# Substitutions in an antibody Fv modelled against a HigB family toxin

The target was a bacterial HigB family toxin from a type II toxin-antitoxin system.

Target sequence (residues cited without a prefix): MRVIAKKILRDFWESHADCEQQLKAWFQEANKAEWKNPNEIKQEYPSASILNGNRIVFNIKGNNYRLIVKINYDYQMIWIRFIGTHSEYDKINATEI

Starting Fv (heavy chain H: and light chain L:, each numbered sequentially): VH: QVQLVQSGAEVKKPGSSVKVSCKASGGSFSKLLLSWVRQAPGQGLEWMGWIVPYDGVTNYAQKFQGRVIITADESSNTAYMELNSLKSEDTAVYYCAKDSVKDYLKADPSDLGGFDIWGQGTMVTVSS VL: DIVLTQTPLSLPVSLGDQASISCRSSQSLLTSEGITSLHWYLQKPGQSPKLLIYKVSNRASGVPDRFSGSGSGTDFTLKISRVEAEDLGVYFCSQLWRGLRTTFGAGTKLELK

Modelled complex:
Amino acid sequence: MRVIAKKILRDFWESHADCEQQLKAWFQEANKAEWKNPNEIKQEYPSASILNGNRIVFNIKGNNYRLIVKINYDYQMIWIRFIGTHSEYDKINATEI
Amino acid sequence: QVQLVQSGAEVKKPGSSVKVSCKASGGSFSKLLLSWVRQAPGQGLEWMGWIVPYDGVTNYAQKFQGRVIITADESSNTAYMELNSLKSEDTAVYYCAKDSVKDYLKADPSDLGGFDIWGQGTMVTVSS
Amino acid sequence: DIVLTQTPLSLPVSLGDQASISCRSSQSLLTSEGITSLHWYLQKPGQSPKLLIYKVSNRASGVPDRFSGSGSGTDFTLKISRVEAEDLGVYFCSQLWRGLRTTFGAGTKLELK
Repeated sequence: MRVIAKKILRDFWESHADCEQQLKAWFQEANKAEWKNPNEIKQEYPSASILNGNRIVFNIKGNNYRLIVKINYDYQMIWIRFIGTHSEYDKINATEI
Repeated sequence: QVQLVQSGAEVKKPGSSVKVSCKASGGSFSKLLLSWVRQAPGQGLEWMGWIVPYDGVTNYAQKFQGRVIITADESSNTAYMELNSLKSEDTAVYYCAKDSVKDYLKADPSDLGGFDIWGQGTMVTVSS
Repeated sequence: DIVLTQTPLSLPVSLGDQASISCRSSQSLLTSEGITSLHWYLQKPGQSPKLLIYKVSNRASGVPDRFSGSGSGTDFTLKISRVEAEDLGVYFCSQLWRGLRTTFGAGTKLELK
């Protein structure tokens, strides 16, 4: 699927080096993937949370980081909505961001 | 409102390359979804590919994969389309166009509304 | 890629006639979310294309209400209730799908008899 935008992830891991390898691995997998529905994602990422509005929350580096994406399965497109620490995630509305 | 201004007409020989520019003004360049579309004389419209200037992500039409390179320079608010190994069949007007979405980084695909702003076009003639 | 077939390729009219242009897709354009990215453009001689109708039936800004779009799934229609001289030109349908890749129909030339 096309991921918009890798630069959002790169800017984050340049200031949070401990998540760099897991974010790169996530990007490589998402870029290759042809996920057709949220359940296919949940099979690959069992700790992921499925939200309303075609949103998925991924756990990166255990509970340290949260990645929120918005997905269109018909168009095979992924938008990065948020990447941050667990505490930063607690301050936002994941269904509206 | 966004405006798209393209570089001038070019005459090229077969086997050479052309690089057409598209300068955006009146909006946030990095947030656009920009496409290149060509039209051979007396022919229809043919989509070539798009770019998201924010990180340079592209997608190309299969016909042009391996011959077209679309790039963007945020510092100059300018996108470029380079077409290599030119043939006489590449003689066309080349357009840049933006999708109607104002902020592509925050968009949903359901918000896409077609190409609402087009450049003036750039005539590229390929002849020996 | 998805093929769009426009009919007719040429449509001769008199001013004041009703005009109807068809666009048929090689597959359904209806997403699971109920969205259809089927658009119409008008290109007047010597000009860039201009967006006329987006997402099947929505008129772009400044487009007169004599233009209407309809259809679903694979079959779409652009109608002009009363053709004016400024409406003459070539009409293209377009769609986008996987990877936001775009294809166009071949065009329909609306011209005077």

Every structure and effect reported here was computed rather than measured.

## Round 1

H:Y54L + L:L96W gave far weaker predicted binding than the starting design. In CDR-H2, H:Y54 had rested against A5, K7 and I8, while L:L96 in CDR-L3 only grazed Y75. The variant could not be placed reliably on the target, so losing the aromatic ring and crowding Y75 both remained possible causes.

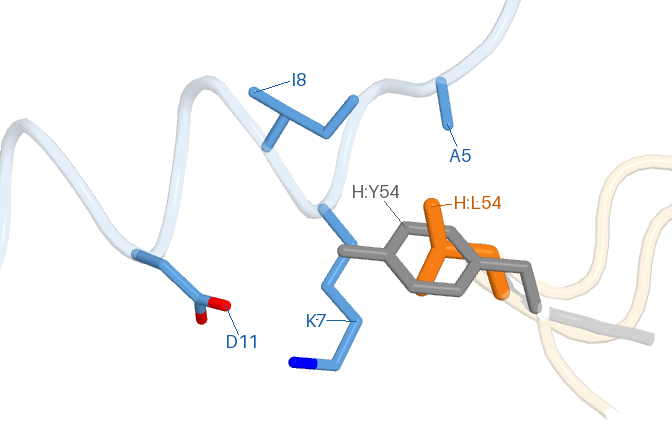
H:Y54L near A5, K7, I8 and D11, with the old side chain gray, the new one orange and target residues blue. Dashes in these pictures mark polar contacts in a single prediction; the discussion ignores those that don't recur across predictions.

## Round 2

Following L:T31Q + L:L96I, predicted binding was greatly reduced. L:T31 in CDR-L1 had packed against the loop residues D74 and Y75. A longer glutamine or a β-branched isoleucine may have fitted poorly around Y75, but no dependable complex emerged to show this.

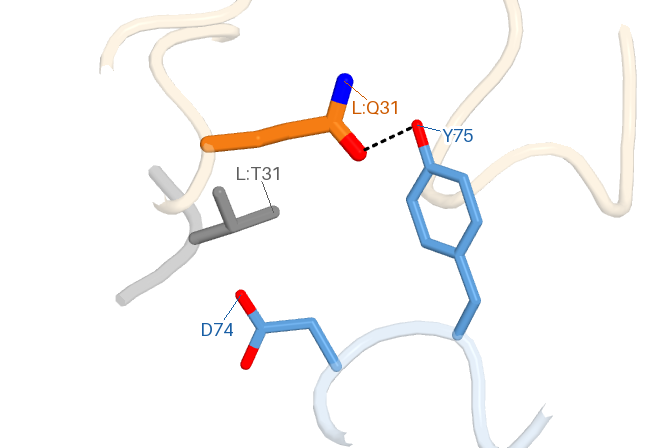
L:T31Q beside target D74 and Y75.

## Round 3

With H:K106I + H:P109G, the target was expected to be bound better than by the starting design. In CDR-H3, position H:106 kept its backbone hydrogen bond to R81. Glycine gave up most of the proline's packing against N72, Y75 and W79, while H:D108 gained a backbone hydrogen bond to N72. Added flexibility may have let the loop settle, although neither substitution was tested alone. This variant became the running best.

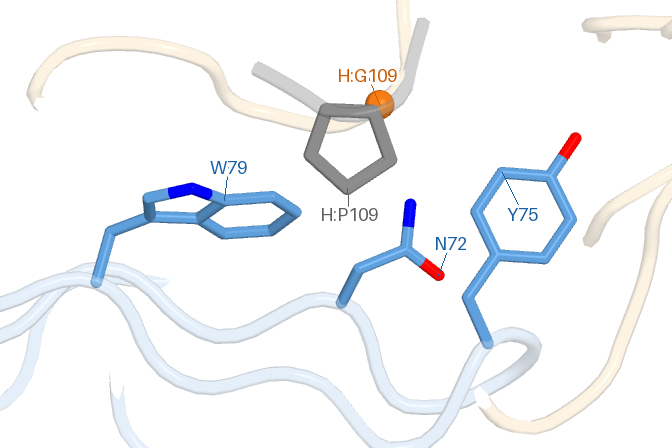
H:P109G facing target N72, Y75 and W79.

## Round 4

Relative to the running best, H:G109E + L:L100Y weakened the modelled association. The glutamate hydrogen-bonded to N72 and lay against Y75, and the tyrosine added W79 to the leucine's contacts with Y75 and M77. However, H:Y104 and H:A107 lost their packing on W79, and H:D108 lost its bond to N72. The larger side chains apparently displaced CDR-H3, and neither was kept.

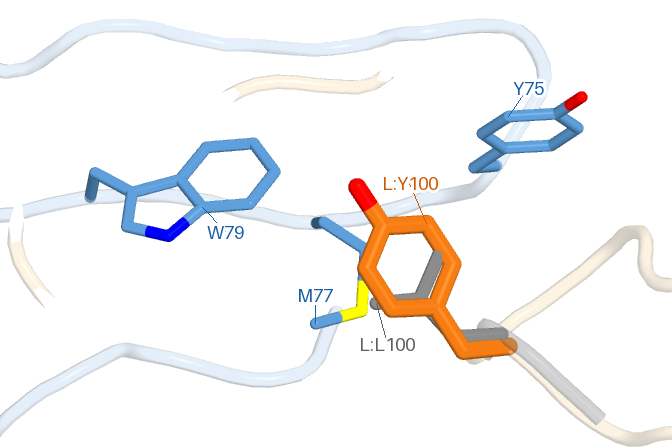
L:L100Y beside target Y75, M77 and W79.

## Round 5

Predicted binding for L:T31E + L:L100V was far weaker than for the running best. No reliable binding geometry was obtained. Glutamate could have been repelled by D74, though the earlier loss with neutral glutamine suggested that length might also matter. The shorter valine may have fallen short of Y75 and M77.

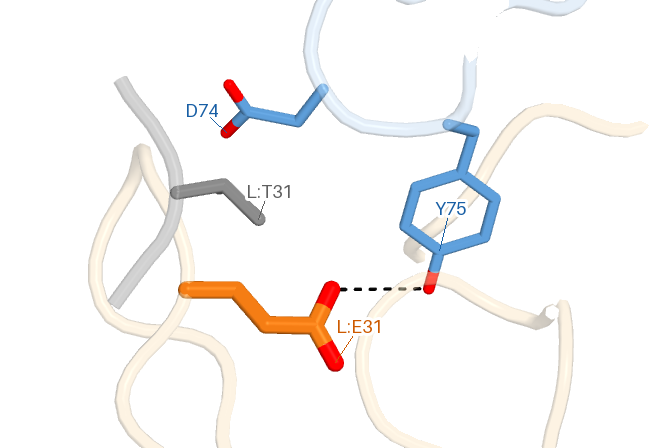
L:T31E beside target D74 and Y75.

## Round 6

Following H:D108M + L:L100I, modelled binding fell sharply. Methionine still touched K70 but lacked the aspartate's salt bridge, and the backbone bond to N72 disappeared. Isoleucine exchanged Y75 for W79 while retaining M77, and H:A107 lost its contacts with W79 and R81. Lost charge pairing plausibly contributed, as may the altered packing.

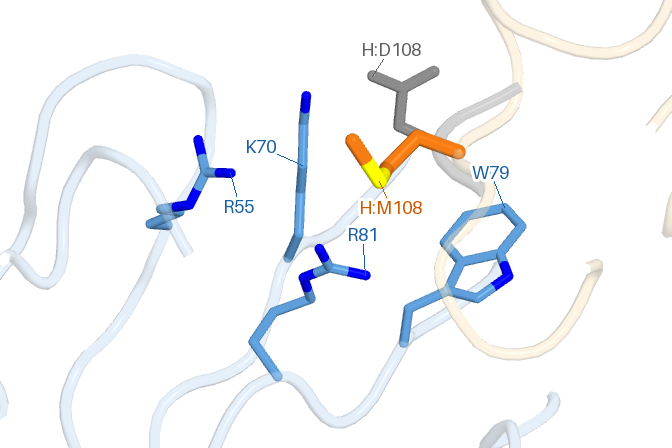
H:D108M among target R55, K70, W79 and R81.

## Round 7

With H:N59E + H:A107Y, the target was predicted to be bound about as well as by the running best. Glutamate replaced a hydrogen bond to R2 with a salt bridge, and H:V57 packed against R2 and I4. Tyrosine lost the alanine's packing on W79 and backbone bond to R81, and the H:D108 bond to N72 also went. Gains and losses may have cancelled, and the pair was not retained.

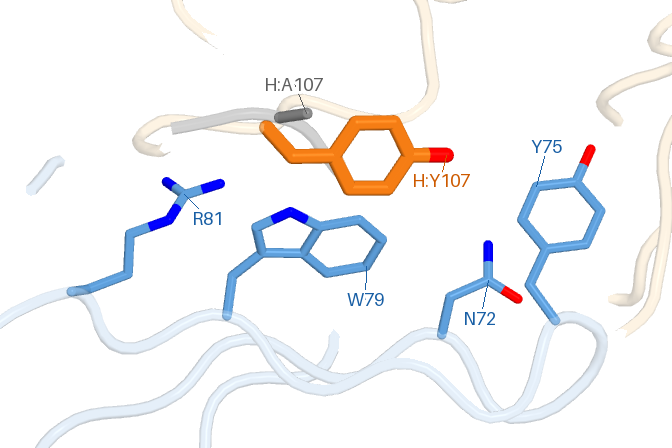
H:A107Y near target N72, Y75, W79 and R81.

## Round 8

L:W97G + L:R98K left the computed association essentially unaltered. The tryptophan had covered D74 and Y75, and the arginine had paired with E34 and packed against Q76. Their replacements made only glancing contacts, suggesting that these large CDR-L3 side chains contributed less than their contacts implied. The running best stood.

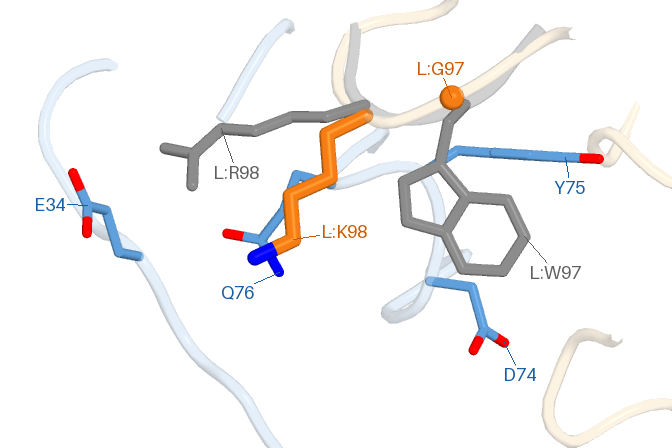
L:W97G and L:R98K near target E34, D74, Y75 and Q76.

## Round 9

H:V57D + L:R98V gave stronger predicted binding than the running best. H:V57 had only brushed R2 and I4, whereas aspartate formed a salt bridge with R2, on the target's first strand. L:V98 still packed against Q76 but gave up the pairing with E34, which again appeared dispensable. Both substitutions were carried forward, their separate contributions unknown.

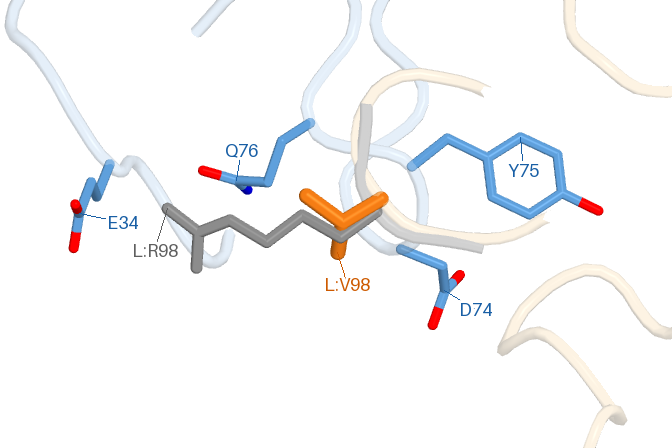
L:R98V near target E34, D74, Y75 and Q76.

## Round 10

Following H:D57T + H:K102D, predicted binding was about the same. Threonine traded the R2 salt bridge for packing against I4, and H:W50 gained contact with M77. Neither residue at H:102 touched the target consistently. Nonpolar contact may therefore have compensated for the charge pair. Neither substitution was adopted.

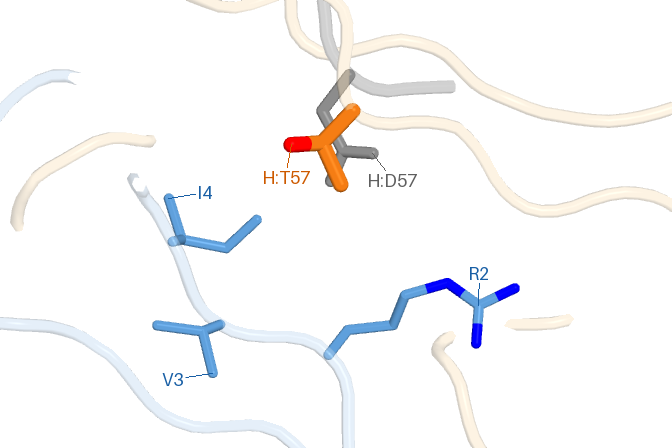
H:D57T alongside target R2, V3 and I4.

## Round 11

With H:D55W + L:L96V, the target was expected to be bound far worse than by the running best. Tryptophan spread across I4, A5, K7 and I8 but lost the aspartate's hydrogen bond to the K6 backbone, and H:Y54 lost its packing on A5, K7 and I8. Valine largely withdrew from Y75, which the leucine had come to pack against. New contacts made by H:W50 and H:D57 evidently did not offset these losses.

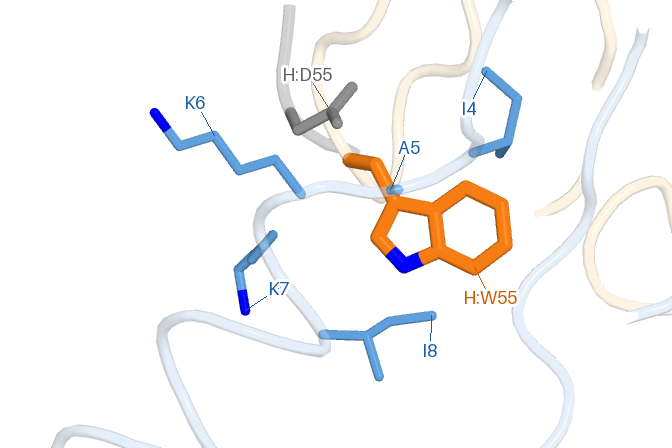
H:D55W near target I4, A5, K6, K7 and I8.

## Round 12

Relative to the running best, H:D55R + H:G109H greatly weakened the modelled association. Arginine paired with D11 but placed positive charge beside K7 and lost the bond to K6. H:Y54 left A5 and I8, and H:D57 lost its salt bridge to R2. Histidine contacted N72 and Y75, much as glutamate had. As in round 11, a bulky residue at H:55 appeared to unseat its neighbour, although the histidine may have shared responsibility.

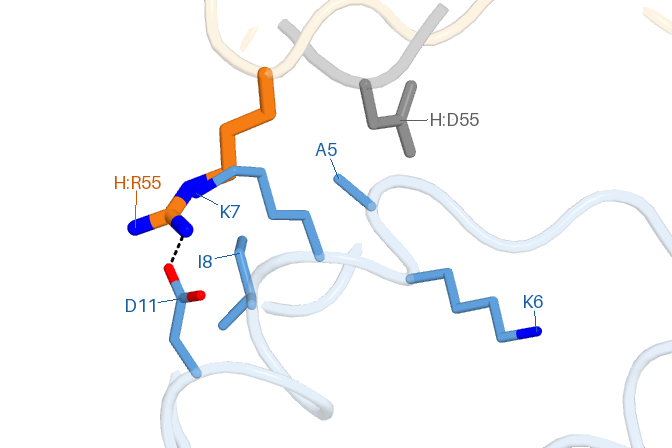
H:D55R near target A5, K6, K7, I8 and D11.

## Round 13

Predicted binding for H:Y104F + H:L105I was stronger than for the running best. Phenylalanine preserved the packing against I4 and W79 and the backbone bond to W79, while H:105 remained in light contact. Removing a hydroxyl may have suited this nonpolar patch, but the contacts offered no clear explanation. The variant became the running best.

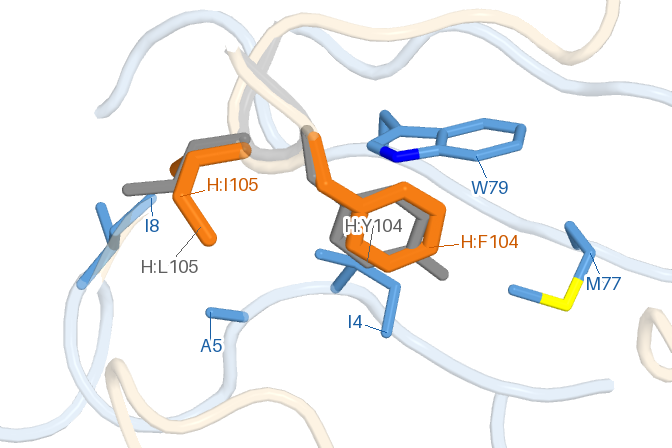
H:Y104F and H:L105I near target I4, A5, I8, M77 and W79.

## Round 14

Following H:T58R + H:D108L, predicted binding was reduced. Arginine retained the backbone hydrogen bond of H:58 to R2. Leucine, like methionine before it, touched K70 but lost the salt bridge and the bond to N72. This repetition pointed towards a preference for aspartate, although added positive charge near R2 could also have been unfavourable. The pair was discarded.

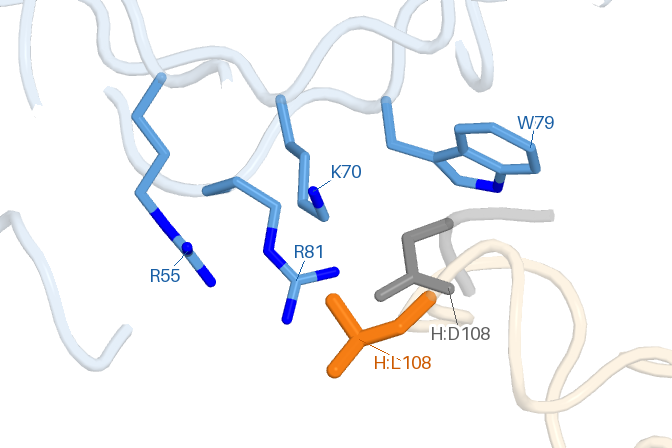
H:D108L among target R55, K70, W79 and R81.

## Round 15

With H:I105L + H:I106K, the target was modelled as bound about as well as by the running best, which was retained. Both positions reverted to their starting residues. H:105 still only skimmed the target, and H:106 kept its backbone bond to R81. This tolerance suggested, without proving, that H:P109G and H:Y104F mattered more than their partners in rounds 3 and 13.

## The resulting design

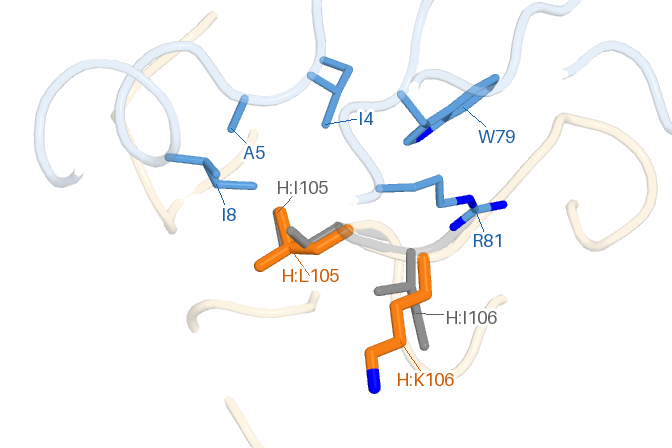
H:I105L and H:I106K near target I4, A5, I8, W79 and R81.

The best design overall came from round 13 and carried H:V57D + H:Y104F + H:L105I + H:K106I + H:P109G + L:R98V. Its interface was modelled with confidence, and its predicted binding was far stronger than that of the starting design.

Final sequence: VH: QVQLVQSGAEVKKPGSSVKVSCKASGGSFSKLLLSWVRQAPGQGLEWMGWIVPYDGDTNYAQKFQGRVIITADESSNTAYMELNSLKSEDTAVYYCAKDSVKDFIIADGSDLGGFDIWGQGTMVTVSS VL: DIVLTQTPLSLPVSLGDQASISCRSSQSLLTSEGITSLHWYLQKPGQSPKLLIYKVSNRASGVPDRFSGSGSGTDFTLKISRVEAEDLGVYFCSQLWVGLRTTFGAGTKLELK

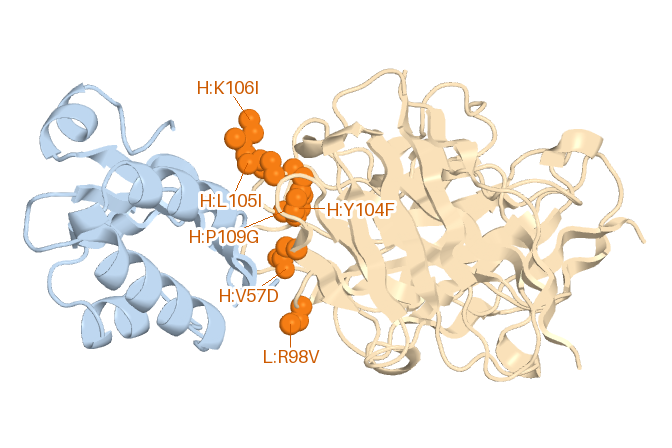
The final complex, with the target pale blue, the binder pale orange and side chains that differ from the start as orange spheres.

## What the predictions favoured

Because substitutions came in pairs, each preference remained an inference. Along the target's N-terminal strand and helix, the predictions favoured an aromatic H:Y54 over A5, K7 and I8, and a small hydrogen-bond acceptor, H:D55, at the K6 backbone. R2 was held by H:D57, H:T58 and H:N59, though threonine also appeared acceptable at H:57.

CDR-H3 was best served by a nonpolar ring at H:104 against I4 and W79, backbone bonds to W79 and R81, an acidic H:108 opposite K70, and glycine at H:109. Around D74, Y75 and M77, the predictions favoured keeping the compact L:T31 and the leucines L:L96 and L:L100, whereas L:97 and L:98 tolerated smaller residues.

The changes to avoid were bulk or positive charge at H:55, a hydrophobic residue at H:108, longer side chains at L:31 and large ones at H:109. New contacts were repeatedly accompanied by weaker predicted binding when neighbouring residues lost their own.